Mutating an antibody Fv against a peptidoglycan binding-like domain

The target is a peptidoglycan binding-like domain-containing protein from Hyphomicrobiaceae: MPCRPGSGPVEVCDGPPIRSNLRRGDNNDQVKTLQCTLKTYYGADLEVDGDFGRGTQAAVRAFQKKNGLSADGVVGNKTLEALL

The starting Fv, numbered sequentially along each chain: VH: QVQLVQSGAEVKKPGSSVKVSCKASGGTLSKEYISWVRQAPGQGLEWMGWILMSYGTTNYAQKFQGRVIITADESSNTAYMELNSLKSEDTAVYYCAKLILHLPSFPEPSKRNLIDIWGQGTMVTVSS VL: DIVLTQTPLSLPVSLGDQASISCRSSQSLLSSSGNTLLHWYLQKPGQSPKLLIYKVSNRYSGVPDRFSGSGSGTDFTLKISRVEAEDLGVYFCSQSVQSPPVTFGAGTKLELK

Predicted starting complex, target first:
Amino acid sequence: MPCRPGSGPVEVCDGPPIRSNLRRGDNNDQVKTLQCTLKTYYGADLEVDGDFGRGTQAAVRAFQKKNGLSADGVVGNKTLEALL
Amino acid sequence: QVQLVQSGAEVKKPGSSVKVSCKASGGTLSKEYISWVRQAPGQGLEWMGWILMSYGTTNYAQKFQGRVIITADESSNTAYMELNSLKSEDTAVYYCAKLILHLPSFPEPSKRNLIDIWGQGTMVTVSS
Amino acid sequence: DIVLTQTPLSLPVSLGDQASISCRSSQSLLSSSGNTLLHWYLQKPGQSPKLLIYKVSNRYSGVPDRFSGSGSGTDFTLKISRVEAEDLGVYFCSQSVQSPPVTFGAGTKLELK
């Protein structure tokens, strides 16, 4: 599902809710939700491909660092709270 | 309590530009989206765009794409909205606002995202 | 873009009346998380808009319980059980399921007869 911030008609980041920890190696639609959220709302330079690879891990670590979290690259409860 | 204080009213000629400031007092805006919303006399509310203060990331409503520039100076807790190529129909009150934010795929927003704050508004009059 | 249509555009009342304002969305405002992202604002004369109700039916801090919201999907209603003078102004619905952009209805002016 493509994600295009800033103008309409817009495809919104309304994929499936993130219900479990996401980390490097995951490949699913919840990763697409994460990638779209980071790209659209937090300015990350990501493709929304559902593949939690090196680029997504780096973006998560950068987000965690900027938000005063441990930069472990794992999207757990604290990272999800910060994204909210 | 955070307050948003905007710059004063402006009178502009068609074809010129205006830049309105929005400064937070009583707290930081670093993790906040600040929206700009305008209201022409006797008309409704029109969302123009927003900026994430700490990231500088912007999104603009399609109607204003190419004419509006929203910027932030995080160190001074200030957002700016610049509107170019002004026309008489741009006569409006311009508000900055922290709107509530609930990301659609997330079951609950954070507490800070359930806080609604509006600036006092800045009247911009475009007349020849 | 989602279009929000408010009716009526003007609602003359006497103090103490019940008032009912409708907002209809061109698309469902139900998000994948099960939240319906429809909100109501009040703009009193000479003031900035202020949030009144969020997510259909939740009253914002400091909002009296005479205000209630209801609806689902595309059809939403704001009710005021007993209108007071401080309730006069323009009511806007707003959606944030497609955010950005946030969009607003055209407004309903609640005014004295």

The site centers on the target's helical Y41 and Y42, with K66 on one side and a largely hydrophobic patch (I18, T37, L80, L83 and the C-terminal L84) on the other. A target loop carrying V10, V12, D14 and G15 meets the light chain and heavy CDR-H3. Antibody residues are marked heavy or light. All structures and binding changes here are a model's predictions, not observations.

1. What does heavy Y33->F + heavy Y55->A + heavy L103->T do? Heavy Y33 and L103 rest against target Y41, with Y33 also hydrogen-bonding to its backbone, while heavy Y55 lies on target Y42 and K66. Result: Computed binding goes down, and the model cannot place the variant reliably. Losing a hydroxyl, an aromatic ring and some hydrophobic surface may weaken the hold on the two target tyrosines, but the effects cannot be separated.

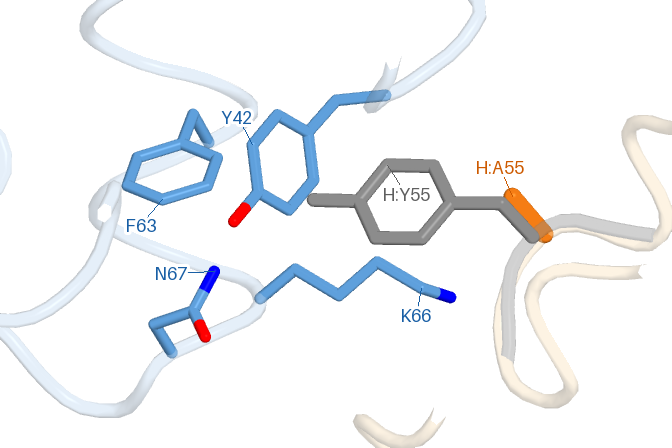
Heavy Y55->A near target Y42, F63, K66 and N67, overlaid on the earlier pose, with the old side chain gray, the new one orange and the target blue. Dashes in these pictures mark polar contacts in a single prediction; the description keeps to bonds found in a majority of the models.

2. How does heavy L52->Y + heavy S54->Q + light S32->N fare? Heavy L52 touches target Y42, and the heavy S54 backbone hydrogen-bonds to target K66. Light S32 hydrogen-bonds to target D14 and G15. Result: The variant is disfavored by the calculation, with no dependable binding geometry. All three side chains grow, which may crowd close-fitting contacts.

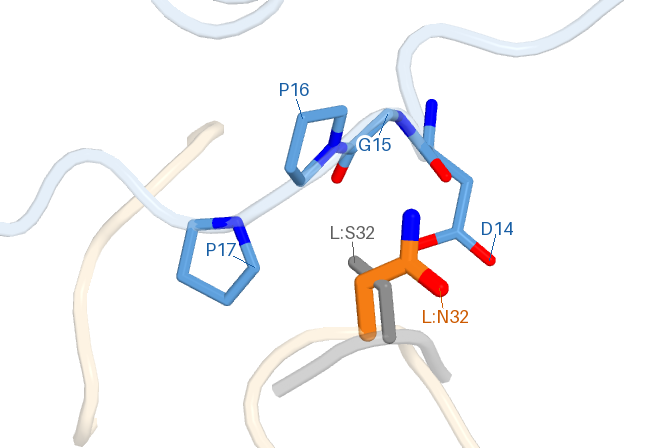
Light S32->N beside target D14 and G15, overlaid on the earlier pose.

3. What about heavy T28->S + heavy P109->I? Neither original residue keeps a steady contact with the target. Result: Computed binding is about unchanged, and the starting design stays the running best. The pose shifts, but neither new side chain settles against the target, which probably explains the small effect.

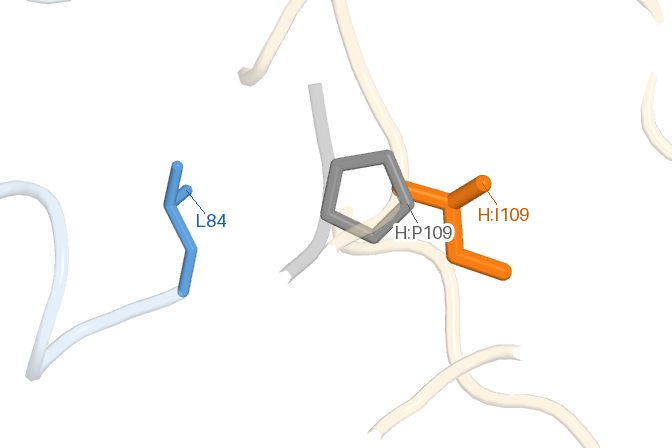
Heavy P109->I with target L84.

4. What follows from heavy Y55->E + light S32->H + light P100->L? Heavy Y55 covers target Y42 and K66, light S32 bonds to target D14 and G15, and light P100 sits against target Y41. Result: The set is computed to be unfavorable, and its placement is uncertain. Glutamate could in principle pair with the lysine, but it cannot supply a ring's flat surface. Histidine may also be too large for the serine's place.

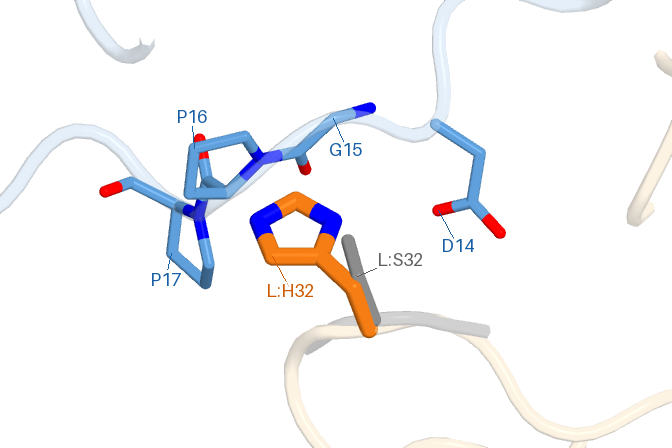
Light S32->H near target D14, G15 and P17, overlaid on the earlier pose.

5. How does the model judge heavy Y55->K + light S32->R + light V97->I? Heavy Y55 lies on target Y42 and K66, light S32 engages target D14 and G15, and light V97 grazes target V12 and D14. Result: Computed binding goes down, with no clear docking arrangement. The new lysine may repel target K66. Arginine complements aspartate in charge, yet its length may disrupt the short hydrogen bonds serine makes.

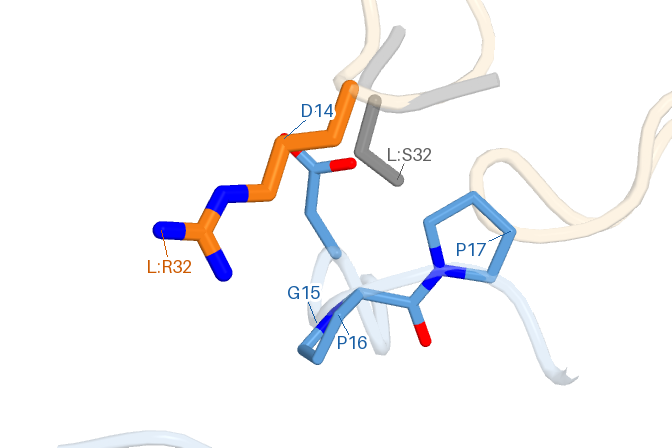
Light S32->R with target D14, G15 and P17.

6. What is the effect of heavy S54->E + heavy N113->V? Heavy S54 bonds through its backbone to target K66, and heavy N113 bonds to the backbone of target L84. Result: The pair is disfavored by the calculation, and the complex is poorly defined. Valine has no polar side-chain group to offer the target's C-terminus, and any attraction between glutamate and K66 seems insufficient to compensate.

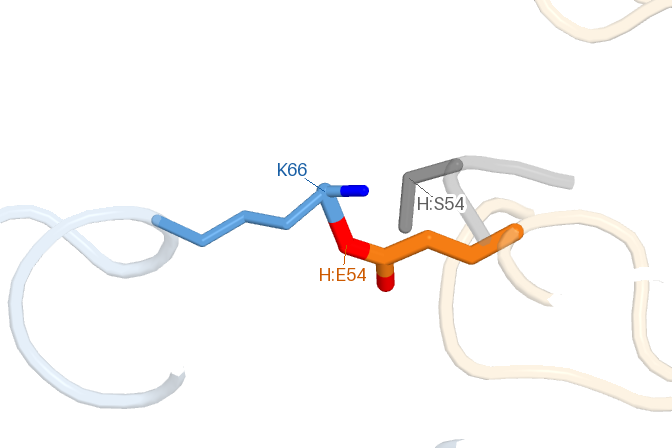
Heavy S54->E beside target K66.

7. Where does heavy S54->D + heavy P104->S + heavy S110->Y lead? Heavy S54 has its backbone bond to target K66, heavy P104 leans on target D14, and heavy S110 brushes target L84. Result: The combination is computed to be unfavorable and yields no trustworthy pose. Again a variant with an acid near K66 brings no gain. Removing proline may also loosen CDR-H3, and tyrosine may crowd the target's C-terminus.

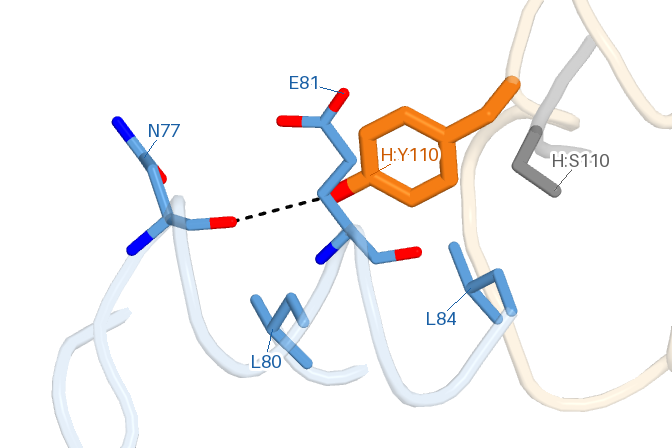
Heavy S110->Y near target L80, E81 and L84.

8. What happens with heavy P104->N + heavy S105->Y + light V97->E? Heavy P104 contacts target D14, heavy S105 bonds to the backbone of target C13 and G15, and light V97 skims target V12 and D14. Result: Computed binding drops, and the model finds no convincing fit. Tyrosine may be too bulky so near the target backbone, while glutamate brings negative charge toward D14.

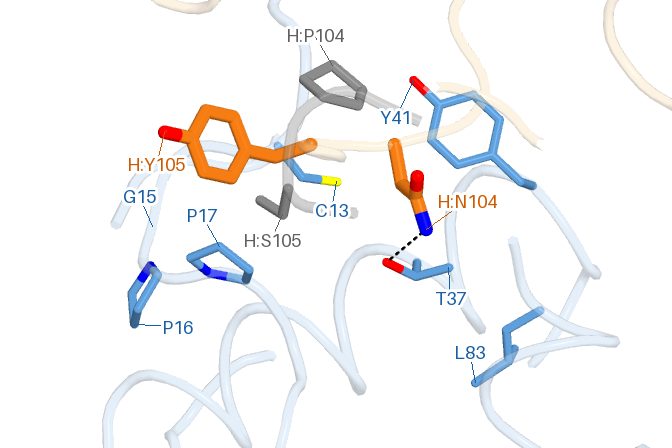
Heavy S105->Y + heavy P104->N with target C13, G15, P17 and Y41.

9. What comes of heavy S110->N + light S33->R? The two serines make only glancing contact, heavy S110 with target L84 and light S33 with target P17. Result: The variant is disfavored by the calculation, and its position on the target is unresolved. Such faint contacts do not explain the loss, though room at these edges may be limited.

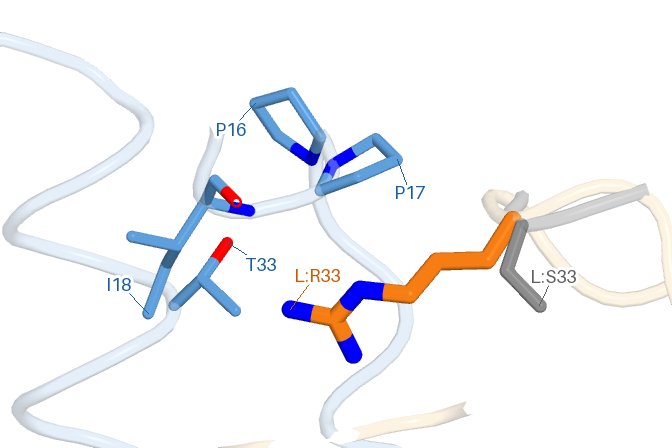
Light S33->R near target P16, P17 and I18, overlaid on the earlier pose.

10. How does heavy N59->T + heavy F106->G + light S31->N compare? Heavy N59 touches target G6, heavy F106 nestles among target I18, T37, L80, L83 and L84, and light S31 grazes target D14. Result: Computed binding goes down, without a reliable pose. The likeliest cause is glycine leaving the hydrophobic patch uncovered, although that mutation is not tested alone.

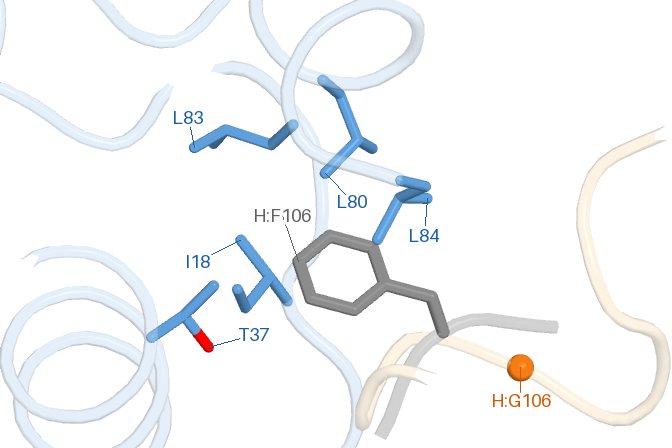
Heavy F106->G among target I18, T37, L80, L83 and L84.

11. What does heavy L103->S + heavy I115->E + light P101->Q bring? Heavy L103 touches target Y41, light P101 touches target V10, and heavy I115 has no lasting target contact. Result: Computed binding goes up sharply, and this variant becomes the running best. Heavy S103 and light Q101 keep the same partners, and heavy E115 still has none. Heavy Y33, T57 and P107 gain packing against target L84, Y42 and P17, respectively. Meanwhile heavy S105 loses both backbone partners, and light Q98 leaves target V12. These contacts do not readily explain so large a gain. The mutations may reshape CDR-H3 and CDR-L3, but none can take individual credit.

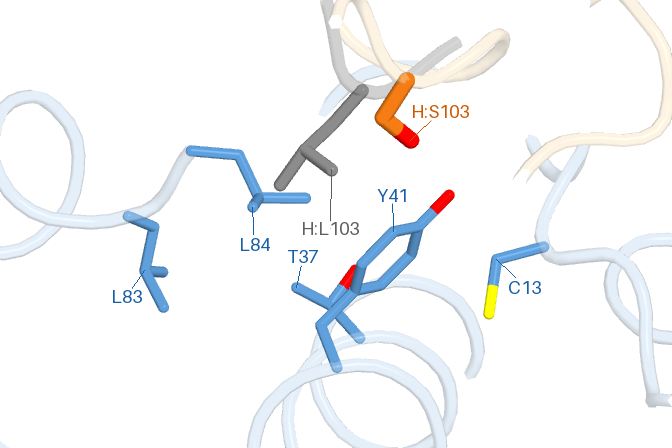
Heavy L103->S with target T37, Y41, L83 and L84.

12. On this background, what does heavy T57->Q + heavy S105->W + heavy S110->W do? Heavy T57 lies against target Y42 and G43 and bonds to the Y42 backbone. Heavy S105 now touches target D14, and heavy S110 shares a backbone-to-backbone hydrogen bond with target L84. Result: The set is computed to be strongly unfavorable, with no credible placement. Three small residues close to the target become much larger, so crowding is plausible.

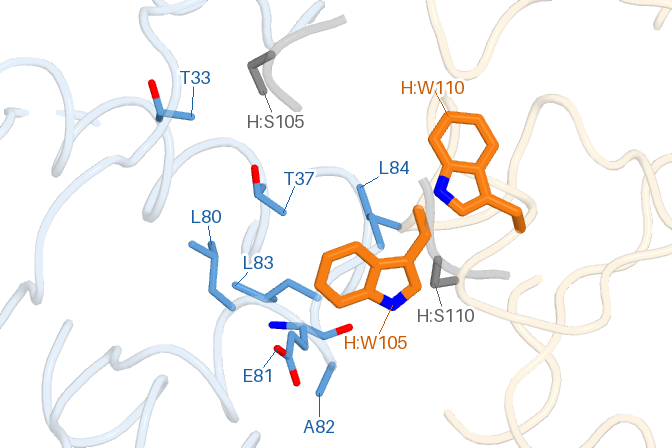
Heavy S105->W + heavy S110->W near target T37, L83 and L84, overlaid on the earlier pose.

13. What about heavy S105->L + light S33->F? Heavy S105 rests on target D14, and light S33 just reaches target P17. Result: Computed binding falls steeply, and the docking becomes uncertain. Every larger replacement tried at either position appears in a disfavored variant, suggesting that this target loop suits small polar neighbors.

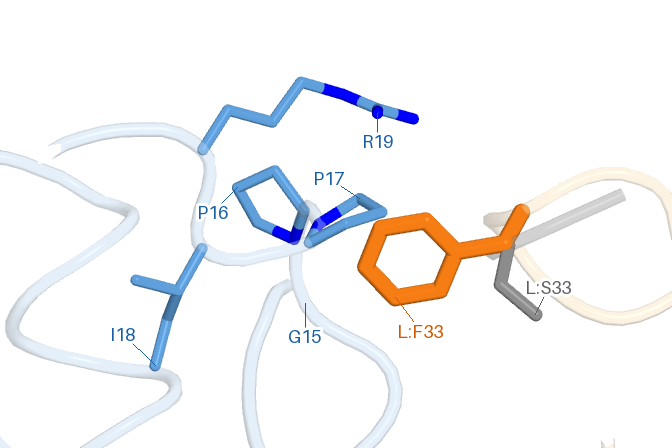
Light S33->F near target G15, P17 and I18, overlaid on the earlier pose.

14. How does heavy T57->Y + heavy N59->Q + heavy R112->M fare? Heavy T57 contacts target Y42 and G43, heavy N59 now brushes target V10 and T40, and heavy R112 grazes target A82. Result: The variant is heavily disfavored by the calculation and has no well-defined pose. Tyrosine probably cannot reproduce threonine's close approach to the target backbone, and methionine removes a positive charge near the target's C-terminus.

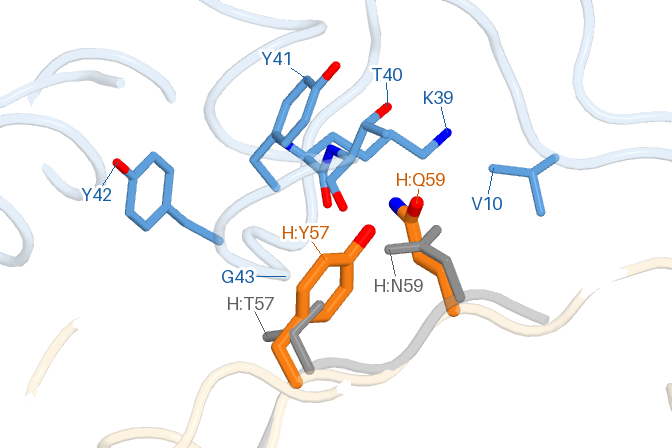
Heavy T57->Y + heavy N59->Q near target V10, T40, Y42 and G43, overlaid on the earlier pose.

15. What follows from heavy T57->Y + light S99->I? Heavy T57 sits against target Y42 and G43, while light S99 hydrogen-bonds to target Y41. Result: Computed binding goes down by a wide margin, and the model cannot settle on an arrangement. Isoleucine lacks serine's hydroxyl. All three variants enlarging heavy T57 lose heavily, which points to a size limit there without isolating it.

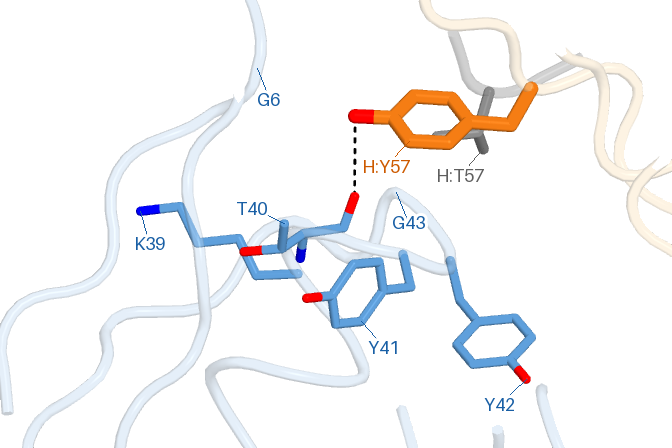
Heavy T57->Y with target Y41, Y42 and G43.

16. What is the effect of heavy E32->Y + heavy S103->L? Heavy E32 has no steady target partner, and heavy S103, here returned to leucine, touches target Y41. Result: The pair is computed to be favorable and becomes the running best. Heavy L103 packs against both target Y41 and L84, while heavy Y32 makes no steady contact. Heavy S105 regains its bonds to target C13 and G15, heavy R112 bonds to the target L84 backbone, and heavy Y33 loses touch with L84. Leucine plausibly fills this hydrophobic space better, though the tyrosine may contribute indirectly. This suggests that the gain in variant 11 did not require serine at heavy 103.

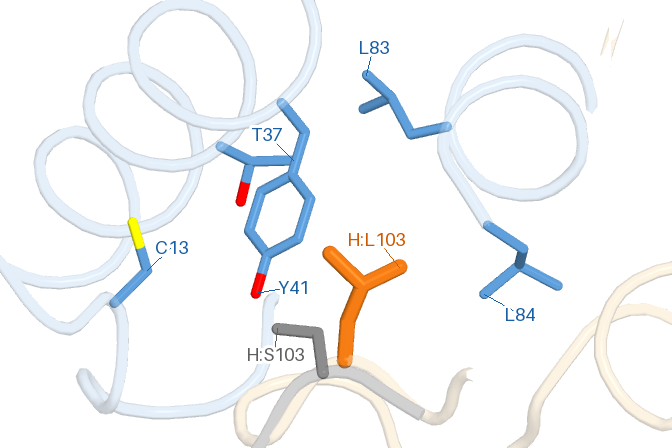
Heavy S103->L with target T37, Y41, L83 and L84.

17. What does heavy P109->Y + light Q98->W do? Heavy P109 lightly touches target L84, and light Q98 is back against target V12. Result: The variant is strongly disfavored by the calculation, with no dependable pose. Heavy 109 accepts isoleucine in variant 3, so proline seems dispensable there, at least in the starting design. Either new aromatic ring may be too large.

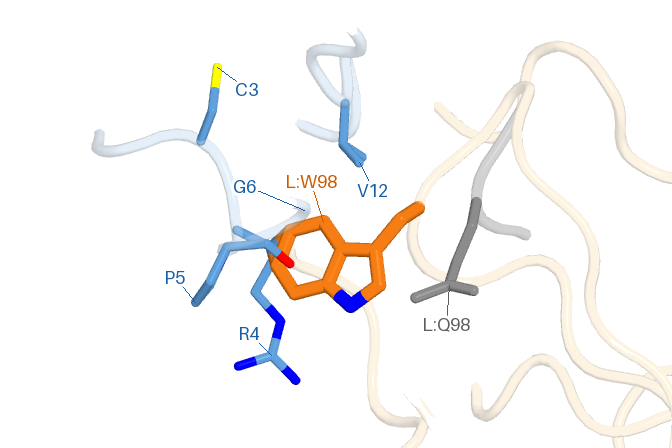
Light Q98->W near target P5, G6 and V12.

The best design overall is variant 16, which carries heavy E32->Y + heavy I115->E + light P101->Q relative to the start: VH: QVQLVQSGAEVKKPGSSVKVSCKASGGTLSKYYISWVRQAPGQGLEWMGWILMSYGTTNYAQKFQGRVIITADESSNTAYMELNSLKSEDTAVYYCAKLILHLPSFPEPSKRNLEDIWGQGTMVTVSS VL: DIVLTQTPLSLPVSLGDQASISCRSSQSLLSSSGNTLLHWYLQKPGQSPKLLIYKVSNRYSGVPDRFSGSGSGTDFTLKISRVEAEDLGVYFCSQSVQSPQVTFGAGTKLELK

Its computed binding is far better than the starting design's, though the predicted interface is only moderately confident.

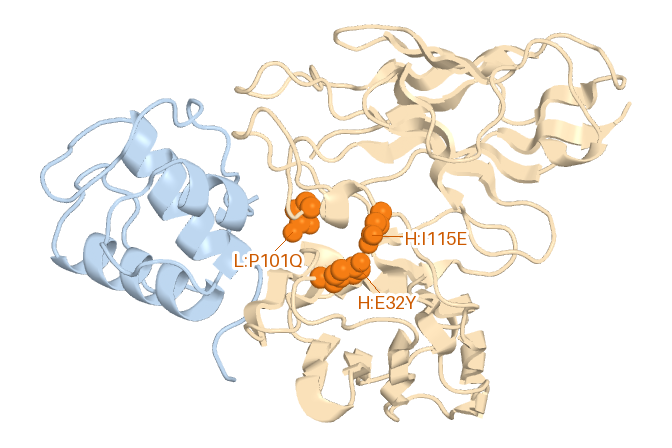
The final complex, with the target pale blue, the Fv pale orange and side chains that differ from the start as orange spheres.

What does this target want from a binder? The predictions favor aromatic and hydrophobic cover for target Y41 and Y42, supplied by heavy Y33, W50, L52, Y55 and L103, and a large hydrophobic side chain like heavy F106 against target T37, L83 and L84. They favor small polar residues where hydrogen bonds form at close range: light S32 and heavy S105 at the target's C13 to G15 loop, heavy S54 at K66, heavy T57 at G43, and light S99 at Y41. Heavy R112 and N113 provide polar partners for the target L84 backbone.

The predictions disfavor variants that enlarge those small residues, strip the aromatic contacts, or place a complementary charge at heavy 54, heavy 55 or light 32. The computed gains accompany heavy Y32 and E115, which make no steady target contact, and light Q101 against target V10, so loop support may matter alongside direct contact. Because every variant combines mutations, each single-position preference remains an inference.